User: The target is a cupin type-2 domain-containing protein from flowering plants: MLLDNKTGTLEIVDIMPGAEMKVVRESPTLTIVRFKAGSGEPAHHHSFGHDVMVMKGRKRVWNLGKKESYELGEGDYLYTPAGDVHRVKYFEDTEFFIRWDGDWDIVLDEDLETARSEADRELGLGEGGGSK

The starting minibinder is: MDETVYEIAIAIAEELGAKELREIAEKNKEEYESLSPLEAVLVLSDLIVYVFAGGQKGHSKENRKRLLALFKKYYEAYNREEEERLRREAAAQ

Predicted starting complex, target first:
């Protein structure tokens, strides 16, 4: 018997330019996400940790606090803890799922100007380091 | 051959010596053998996290490939169902 988890809203959520996300289960939250090639995510963090598995494509994730980065292609897995500030670049049209330890959210760095500065640096592969 | 969620769960449980996973799979065998595409995607995501998270060790590259292939199969089936639903909604306007 499947657990009594309720299927979440099966609709596309527009989370940022070049991206779409489907929430396919709400407890525990499962989302399926697509980004177009060339897209990037500015430095951000989440309230809950999350597991990522890449289904298609290729991306790089920088964990700015740990000063590490990871390249993920098809079948590669990464766990990102709650609060870890990270930046992402998508080299191909990329599709992946995210299983969340709680709900999904996206929290940009403390102020909007910091988030904009991190996006500008991502284009140039600038300094690691997000908010704080 | 069309592998079921039950079959891959048992194979992984045997490979890892994971008695709890085996018991869960056996208890849910009939469901795991008849999941809708969306239901299969949900169960397989949980199995993937179980295999990769928490220091699980010893799974073979072959079973990892089987798990991902099965996930992709059901995810594509789910997408086709969604596309058909959207077409029906558009035609009903």
């Amino acid at each position: 018997m499947l657990l009594d988890n309720k299927t979440g809203t099966l609709e596309i959520v527009d989370i940022m330019p070049g991206a779409e996300m489907k929430v396919v289960r709400e407890s525990p939250t499962l989302t399926i996400v697509r980004f177009k090639a060339g897209s990037g995510e500015p430095a951000h963090h989440h309230s809950f940790g999350h597991d990522v598995m890449v289904m298609k494509g290729r991306k790089r994730v920088w964990n700015l606090g740990k000063k590490e980065s990871y390249e993920l292609g098809e079948g590669d897995y990464l766990y990102t803890p709650a609060g870890d500030v990270h930046r992402v670049k998508y080299f191909e049209d990329t599709e992946f799922f995210i299983r969340w330890d709680g709900d999904w959210d996206i929290v940009l760095d403390e102020d909007l100007e910091t988030a904009r500065s991190e996006a500008d640096r991502e284009l140039g592969l600038g300094e690691g380091g997000g908010s704080k | 051959m069309d592998e079921t969620v039950y079959e891959i769960a048992i194979a992984i449980a045997e490979e890892l010596g994971a008695k709890e996973l085996r018991e869960i799979a056996e208890k849910n065998k009939e469901e795991y053998e008849s999941l809708s595409p969306l239901e299969a995607v949900l169960v397989l995501s949980d199995l993937i996290v179980y295999v990769f998270a928490g220091g699980q060790k010893g799974h073979s590259k072959e079973n990892r490939k089987r798990l991902l292939a099965l996930f992709k199969k059901y995810y594509e089936a789910y997408n086709r169902e969604e596309e058909e639903r959207l077409r029906r909604e558009a035609a009903a306007q």

Where do they meet?

Reply: Binder helices 3 and 4 cover target strands bearing hydrophobic Val24, Leu30, Ile32, Met53, Met55 and Phe97, alongside charged Arg25, Glu74 and Arg99. All structures and outcomes here are computed, not measured.

User: Round 1 edits the binder with Lys27Arg/Glu31Gln/Val43Ile. Val43 rests on target Leu2, which Glu31 grazes; Lys27 has no steady partner.

Reply: Predicted binding is about the same, so the baseline stays. None of the new residues holds a contact, suggesting target Leu2 matters little here.

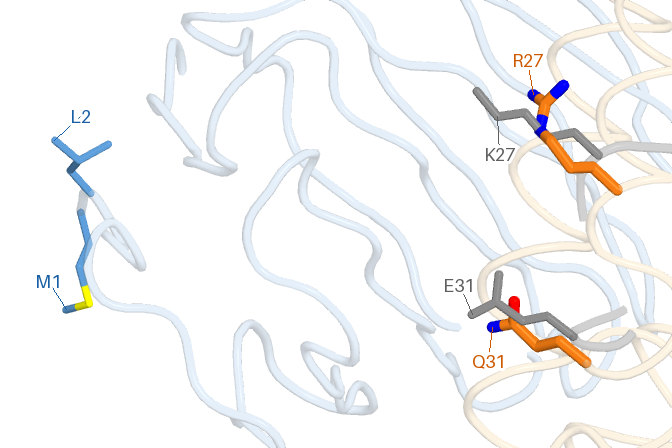
Glu31Gln/Lys27Arg near target Met1 and Leu2, with old side chains gray, new ones orange and target residues blue. Here and below, any dashes link polar atoms that lie close in one sampled model; the text goes by what most predictions agree on, which may be fewer bonds.

User: And Leu42Phe/Phe52Met/Tyr75Phe? Leu42 touches target Val24 and Arg25, Phe52 target Met53 and Tyr77, and Tyr75 target Ile32, Met55 and, by hydrogen bond, Glu95.

Reply: This comes out ahead in the prediction and becomes the baseline. Phe42 adds target Asn5, Leu30 and a backbone hydrogen bond to Arg25; the others keep their packing. Broader coverage may outweigh Tyr75's lost bond, though no edit is isolated.

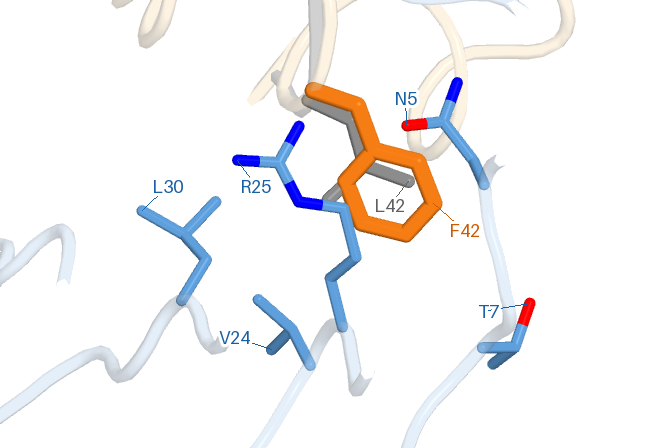
Leu42Phe among target Asn5, Val24, Arg25 and Leu30.

User: What about Tyr50Leu/Leu68Phe/Glu82Asn? Tyr50 meets target Met1, Leu68 meets target Met53, and Glu82 brushes target Leu10 and Lys22.

Reply: The calculation disfavors it. Phe68 adds target Met55, Glu74 and Gly75, but Leu50 disengages and Phe42 loses target Asn5, perhaps outweighing that gain.

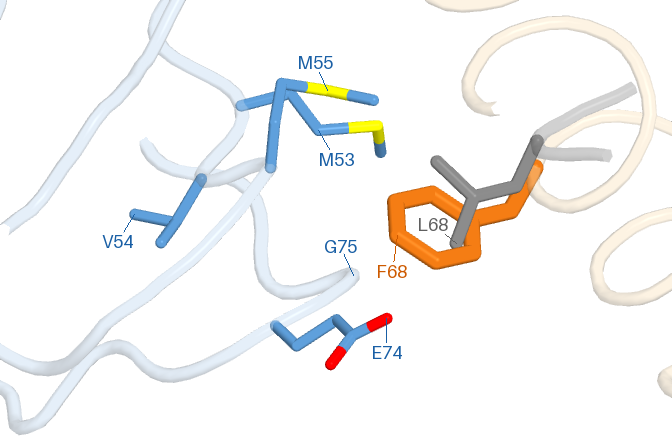
Leu68Phe beside target Met53, Met55 and Glu74.

User: Tyr32Thr/Leu38Met? Tyr32 skims target Met1 and Leu3; Leu38 lies against target Leu10.

Reply: Predicted binding is weaker. Neither replacement keeps a steady contact; threonine may be too short and methionine too flexible.

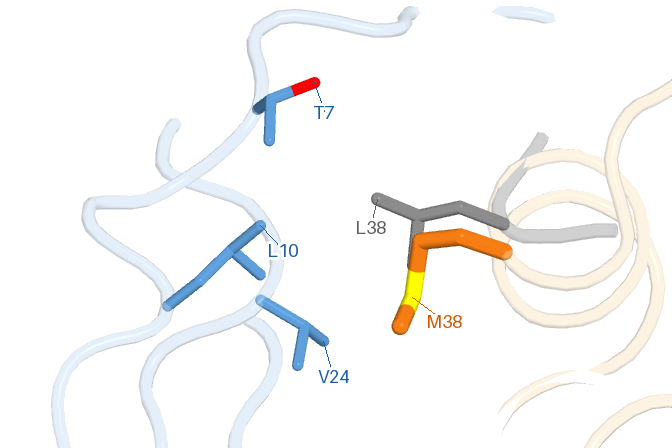
Leu38Met near target Thr7, Leu10 and Val24.

User: Leu38Phe/Leu68Phe/Asn79Asp? The leucines touch target Leu10 and Met53 respectively, and Asn79 grazes target Arg34.

Reply: It is far inferior by the score. Asp79 gains salt bridges to target Lys22 and Arg34, but the binder shifts, parting Phe42 from target Arg25 and Ser45 from target Leu30. The added rings may be too bulky.

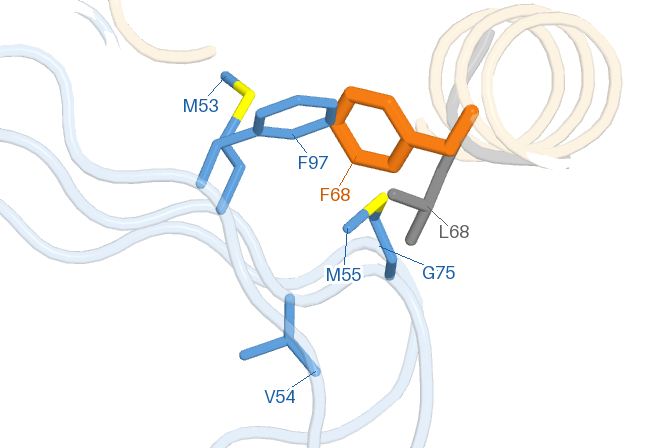
Leu68Phe near target Met53, Met55 and Phe97, with the old binder overlaid on the new pose.

User: Val43Glu/Val49Ala/Lys72Phe? Val43 brushes target Leu2, Val49 meets target Asp51 and Arg99, and Lys72 pairs with target Glu74.

Reply: The prediction is essentially level, and the baseline stands. In a shifted pose, Ala49 makes a backbone hydrogen bond to target Arg99 and Phe72 reaches target Met55 and Lys56, possibly offsetting the lost salt bridge.

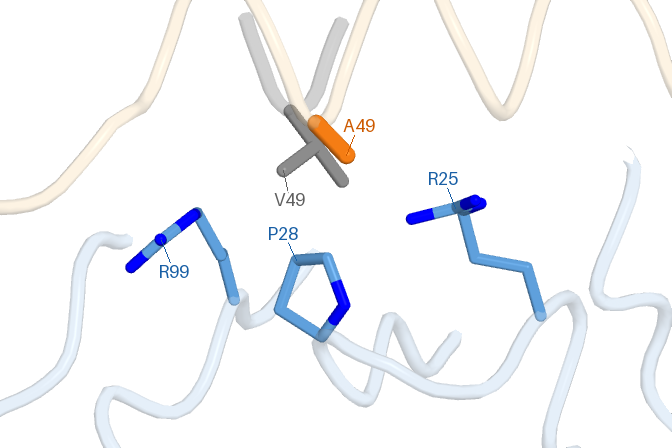
Val49Ala near target Arg25 and Arg99, with the old binder overlaid on the new pose.

User: Asn28Gln/Ser45Asp/Leu68Phe? Asn28 touches target Leu3, Ser45 target Leu30 and Phe97, and Leu68 target Met53.

Reply: It falls far behind in the prediction, with no reliable placement. Burying aspartate's charge against hydrophobic residues is a plausible cause, though Phe68 also appears in earlier setbacks.

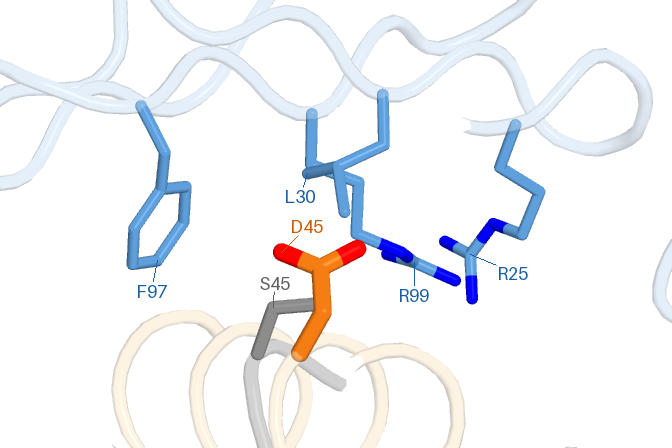
Ser45Asp, overlaid on the earlier pose, near target Leu30 and Phe97.

User: Leu38Trp/Phe42Tyr/Met52Asp? Leu38 meets target Leu10, Phe42 the patch around target Val24, and Met52 target Met53 and Tyr77.

Reply: This is expected to reduce affinity sharply. No dependable pose emerges, so crowding and a buried charge are only guesses.

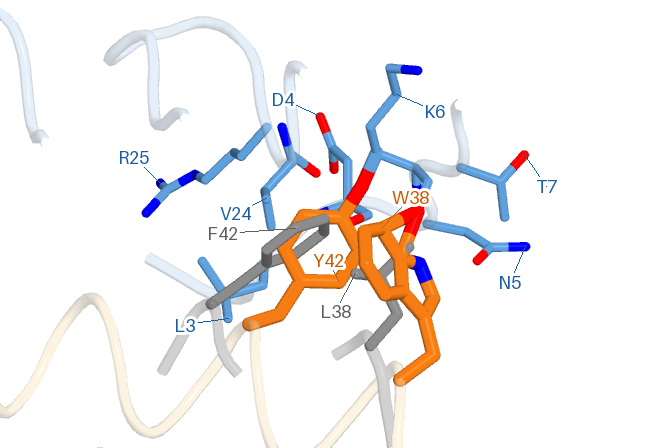
Phe42Tyr/Leu38Trp with target Asn5, Val24 and Arg25.

User: Phe71Met/Phe75Tyr? Phe71 sits against target Met55 and Phe97, Phe75 against target Ile32, Met55 and Glu95.

Reply: The calculation favors the pair, which joins the baseline. Both keep those partners, while Tyr75 and Asn79 hydrogen-bond to target Arg34. The restored hydroxyl may suit this polar edge, and methionine may pack more adaptably.

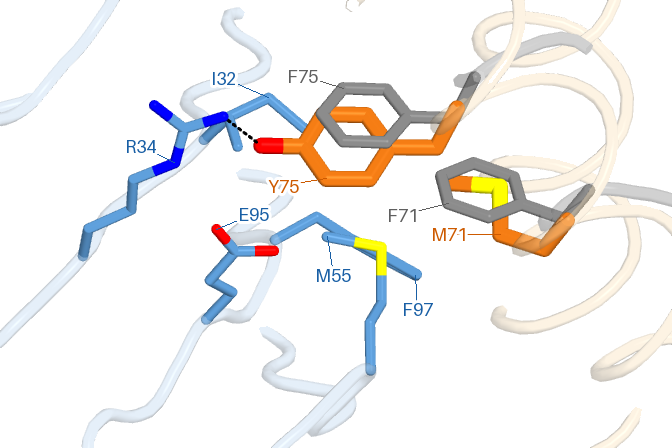
Phe75Tyr/Phe71Met with target Arg34, Met55 and Phe97.

User: Leu38Pro/Glu39Val? Leu38 now touches target Val24; Glu39 has no steady partner.

Reply: Predicted binding weakens. The pose changes and neither new residue engages, perhaps because proline removes leucine's reach and alters helix 3.

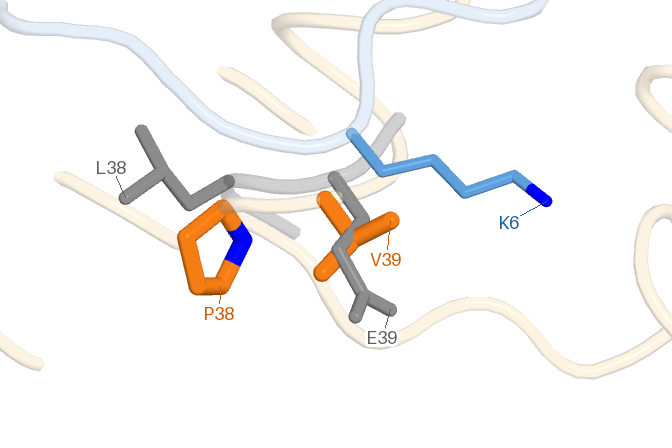
Leu38Pro/Glu39Val near target Lys6, with the old binder overlaid on the new pose.

User: Glu31Asp/Asp46Asn? Glu31 leans on target Leu3, and Asp46 forms salt bridges with target Arg25 and Arg99.

Reply: The calculation strongly disfavors it. Asn46 only grazes target Arg99, and Asp31 target Met1. Removing the charge between two arginines is the likeliest cause, though not tested alone.

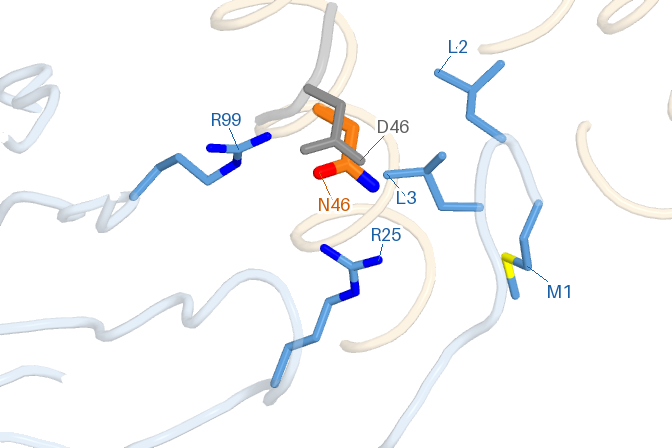
Asp46Asn beside target Arg25 and Arg99.

User: Phe42Leu/Tyr78Phe/Glu82Asp? Phe42 covers target Asn5, Val24, Arg25 and Leu30. Tyr78 hydrogen-bonds to target Lys22, which Glu82 brushes.

Reply: Predicted binding is stronger, making this the baseline. The pose shifts: Leu42 trades target Leu30 for Lys6 and Thr7, Phe78 meets target Leu10 and Ile32, and Asp82 forms a salt bridge with target Lys22. Opposite swaps at binder position 42 both appear in favored sets, so its preference may depend on context.

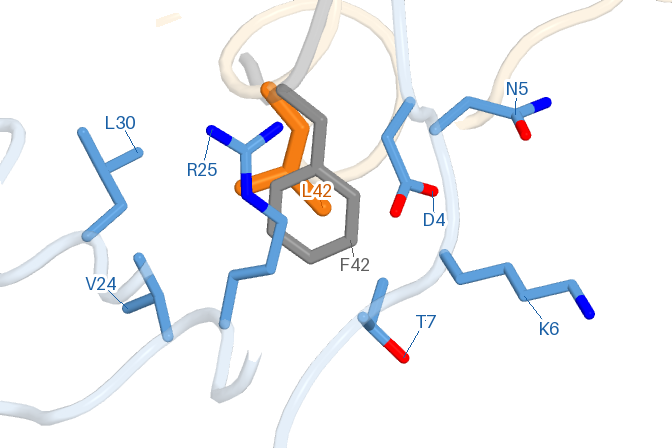
Phe42Leu among target Asn5, Thr7, Val24 and Arg25.

User: Ser45Val/Arg85Tyr? Ser45 nestles against target Leu30 and Phe97, Arg85 against target Leu10.

Reply: By the score, it is inferior. Val45 gains no partners, Tyr85 disengages, and Glu31 loses a hydrogen bond to target Asn5. These peripheral losses may be responsible.

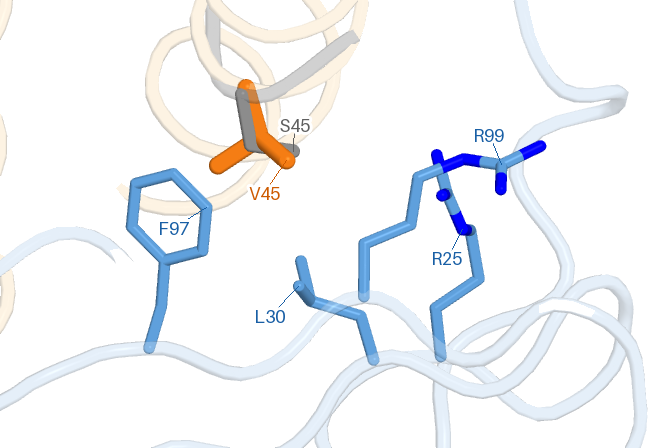
Ser45Val beside target Leu30 and Phe97.

User: Tyr32Val/Glu39Leu/Asn79Tyr? Tyr32 hydrogen-bonds to target Leu3's backbone, Glu39 touches target Asn5, and Asn79 bonds to target Arg34 and Glu95.

Reply: Reduced affinity is expected. Tyr79 keeps only target Arg34, Val32 scarcely reaches target Leu3, and Leu39 disengages, suggesting the lost polar contacts matter.

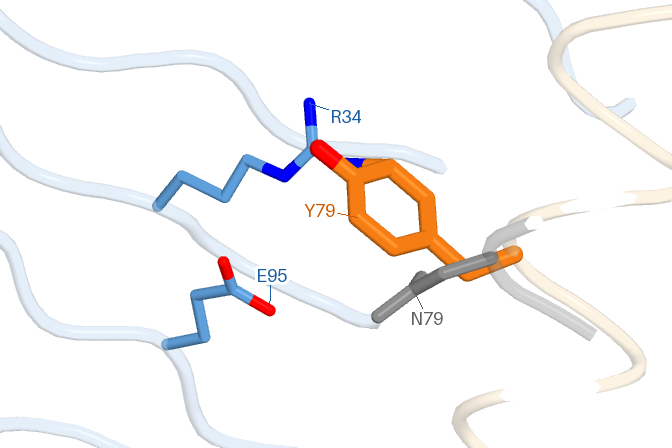
Asn79Tyr with target Arg34 and Glu95.

User: Glu31Ser/Leu35Tyr/Arg85Tyr? Glu31 and Leu35 hold target Asn5, and Arg85 meets target Leu10.

Reply: It comes out behind in the prediction. All three contacts lapse; serine is probably too short, and the rings may fit poorly.

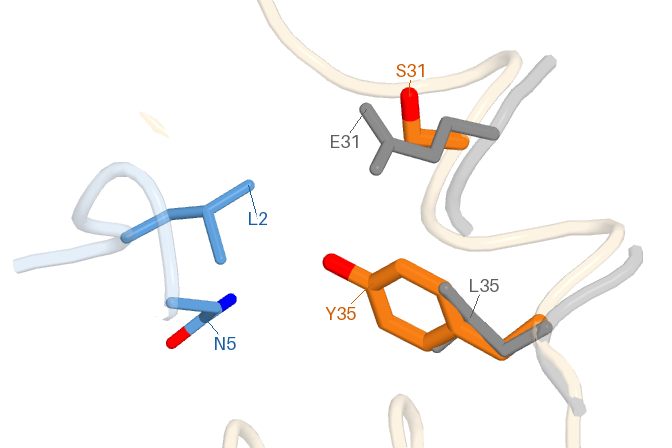
Leu35Tyr/Glu31Ser near target Leu2 and Asn5.

User: Leu38Tyr/Leu42Tyr/Ala53Val? Leu38 touches target Thr7, Leu10 and Val24, Leu42 spans target Asn5 to Thr7, Val24 and Arg25, and Ala53 grazes target Tyr77.

Reply: Predicted binding is much weaker. The binder shifts, Val53 makes no steady contact, and both tyrosines keep target Val24 but lose its N-terminal loop, plausibly through excess bulk.

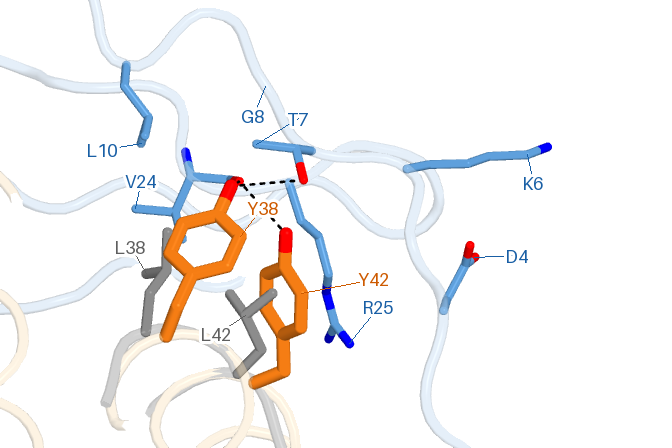
Leu42Tyr/Leu38Tyr near target Thr7, Leu10 and Val24.

User: Leu21Trp/Ile48Leu? Leu21 rests on target Leu3, Ile48 on target Met53 and Phe97.

Reply: This is disfavored by the calculation. Trp21 disengages and Leu48 loses target Phe97, suggesting that shape matters as well as hydrophobicity.

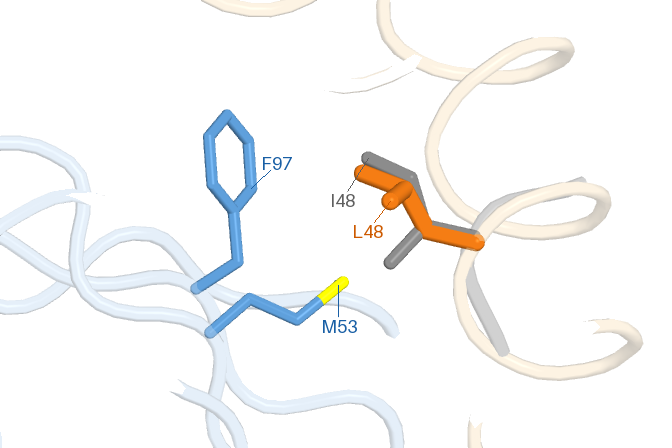
Ile48Leu beside target Met53 and Phe97.

User: Which design is best overall?

Reply: The round 12 baseline is far superior to the start by the score, with a confidently predicted interface. Its net edits are Phe52Met/Phe71Met/Tyr78Phe/Glu82Asp: MDETVYEIAIAIAEELGAKELREIAEKNKEEYESLSPLEAVLVLSDLIVYVMAGGQKGHSKENRKRLLALMKKYYEAFNREDEERLRREAAAQ

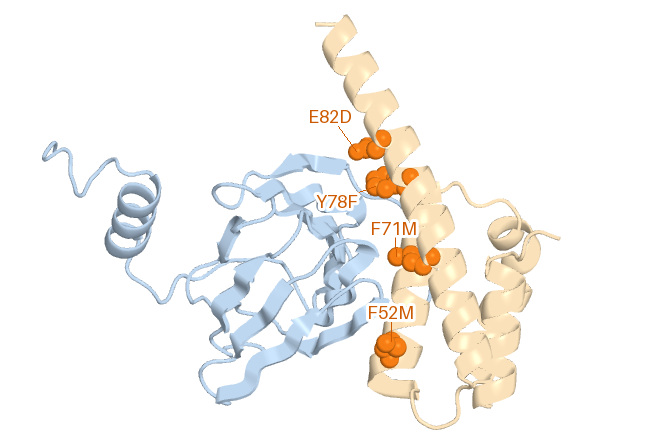
The final complex, target pale blue and binder pale orange, with side chains that differ from the start as orange spheres.

User: What does this target want from a binder?

Reply: The predictions favor a fitted hydrophobic face: binder Ile48, Met52, Leu68 and Met71 over target Met53, Met55, Tyr77 and Phe97, with binder Leu38, Leu42 and Phe78 around target Val24 and Leu10. Small, uncharged Ser45 sits beside target Leu30.

They also favor matched polar groups: acidic Asp46 between target Arg25 and Arg99, Asp82 by target Lys22, Tyr75 and Asn79 bonding to target Glu95, and Glu31 and Tyr32 holding the target's N-terminal loop.

Because the edits come in groups, individual blame is uncertain. Still, the predictions argue against neutralizing binder position 46, adding charge at 45 or 52, replacing Leu38, or placing tyrosine at 42 or 85 or phenylalanine at 68.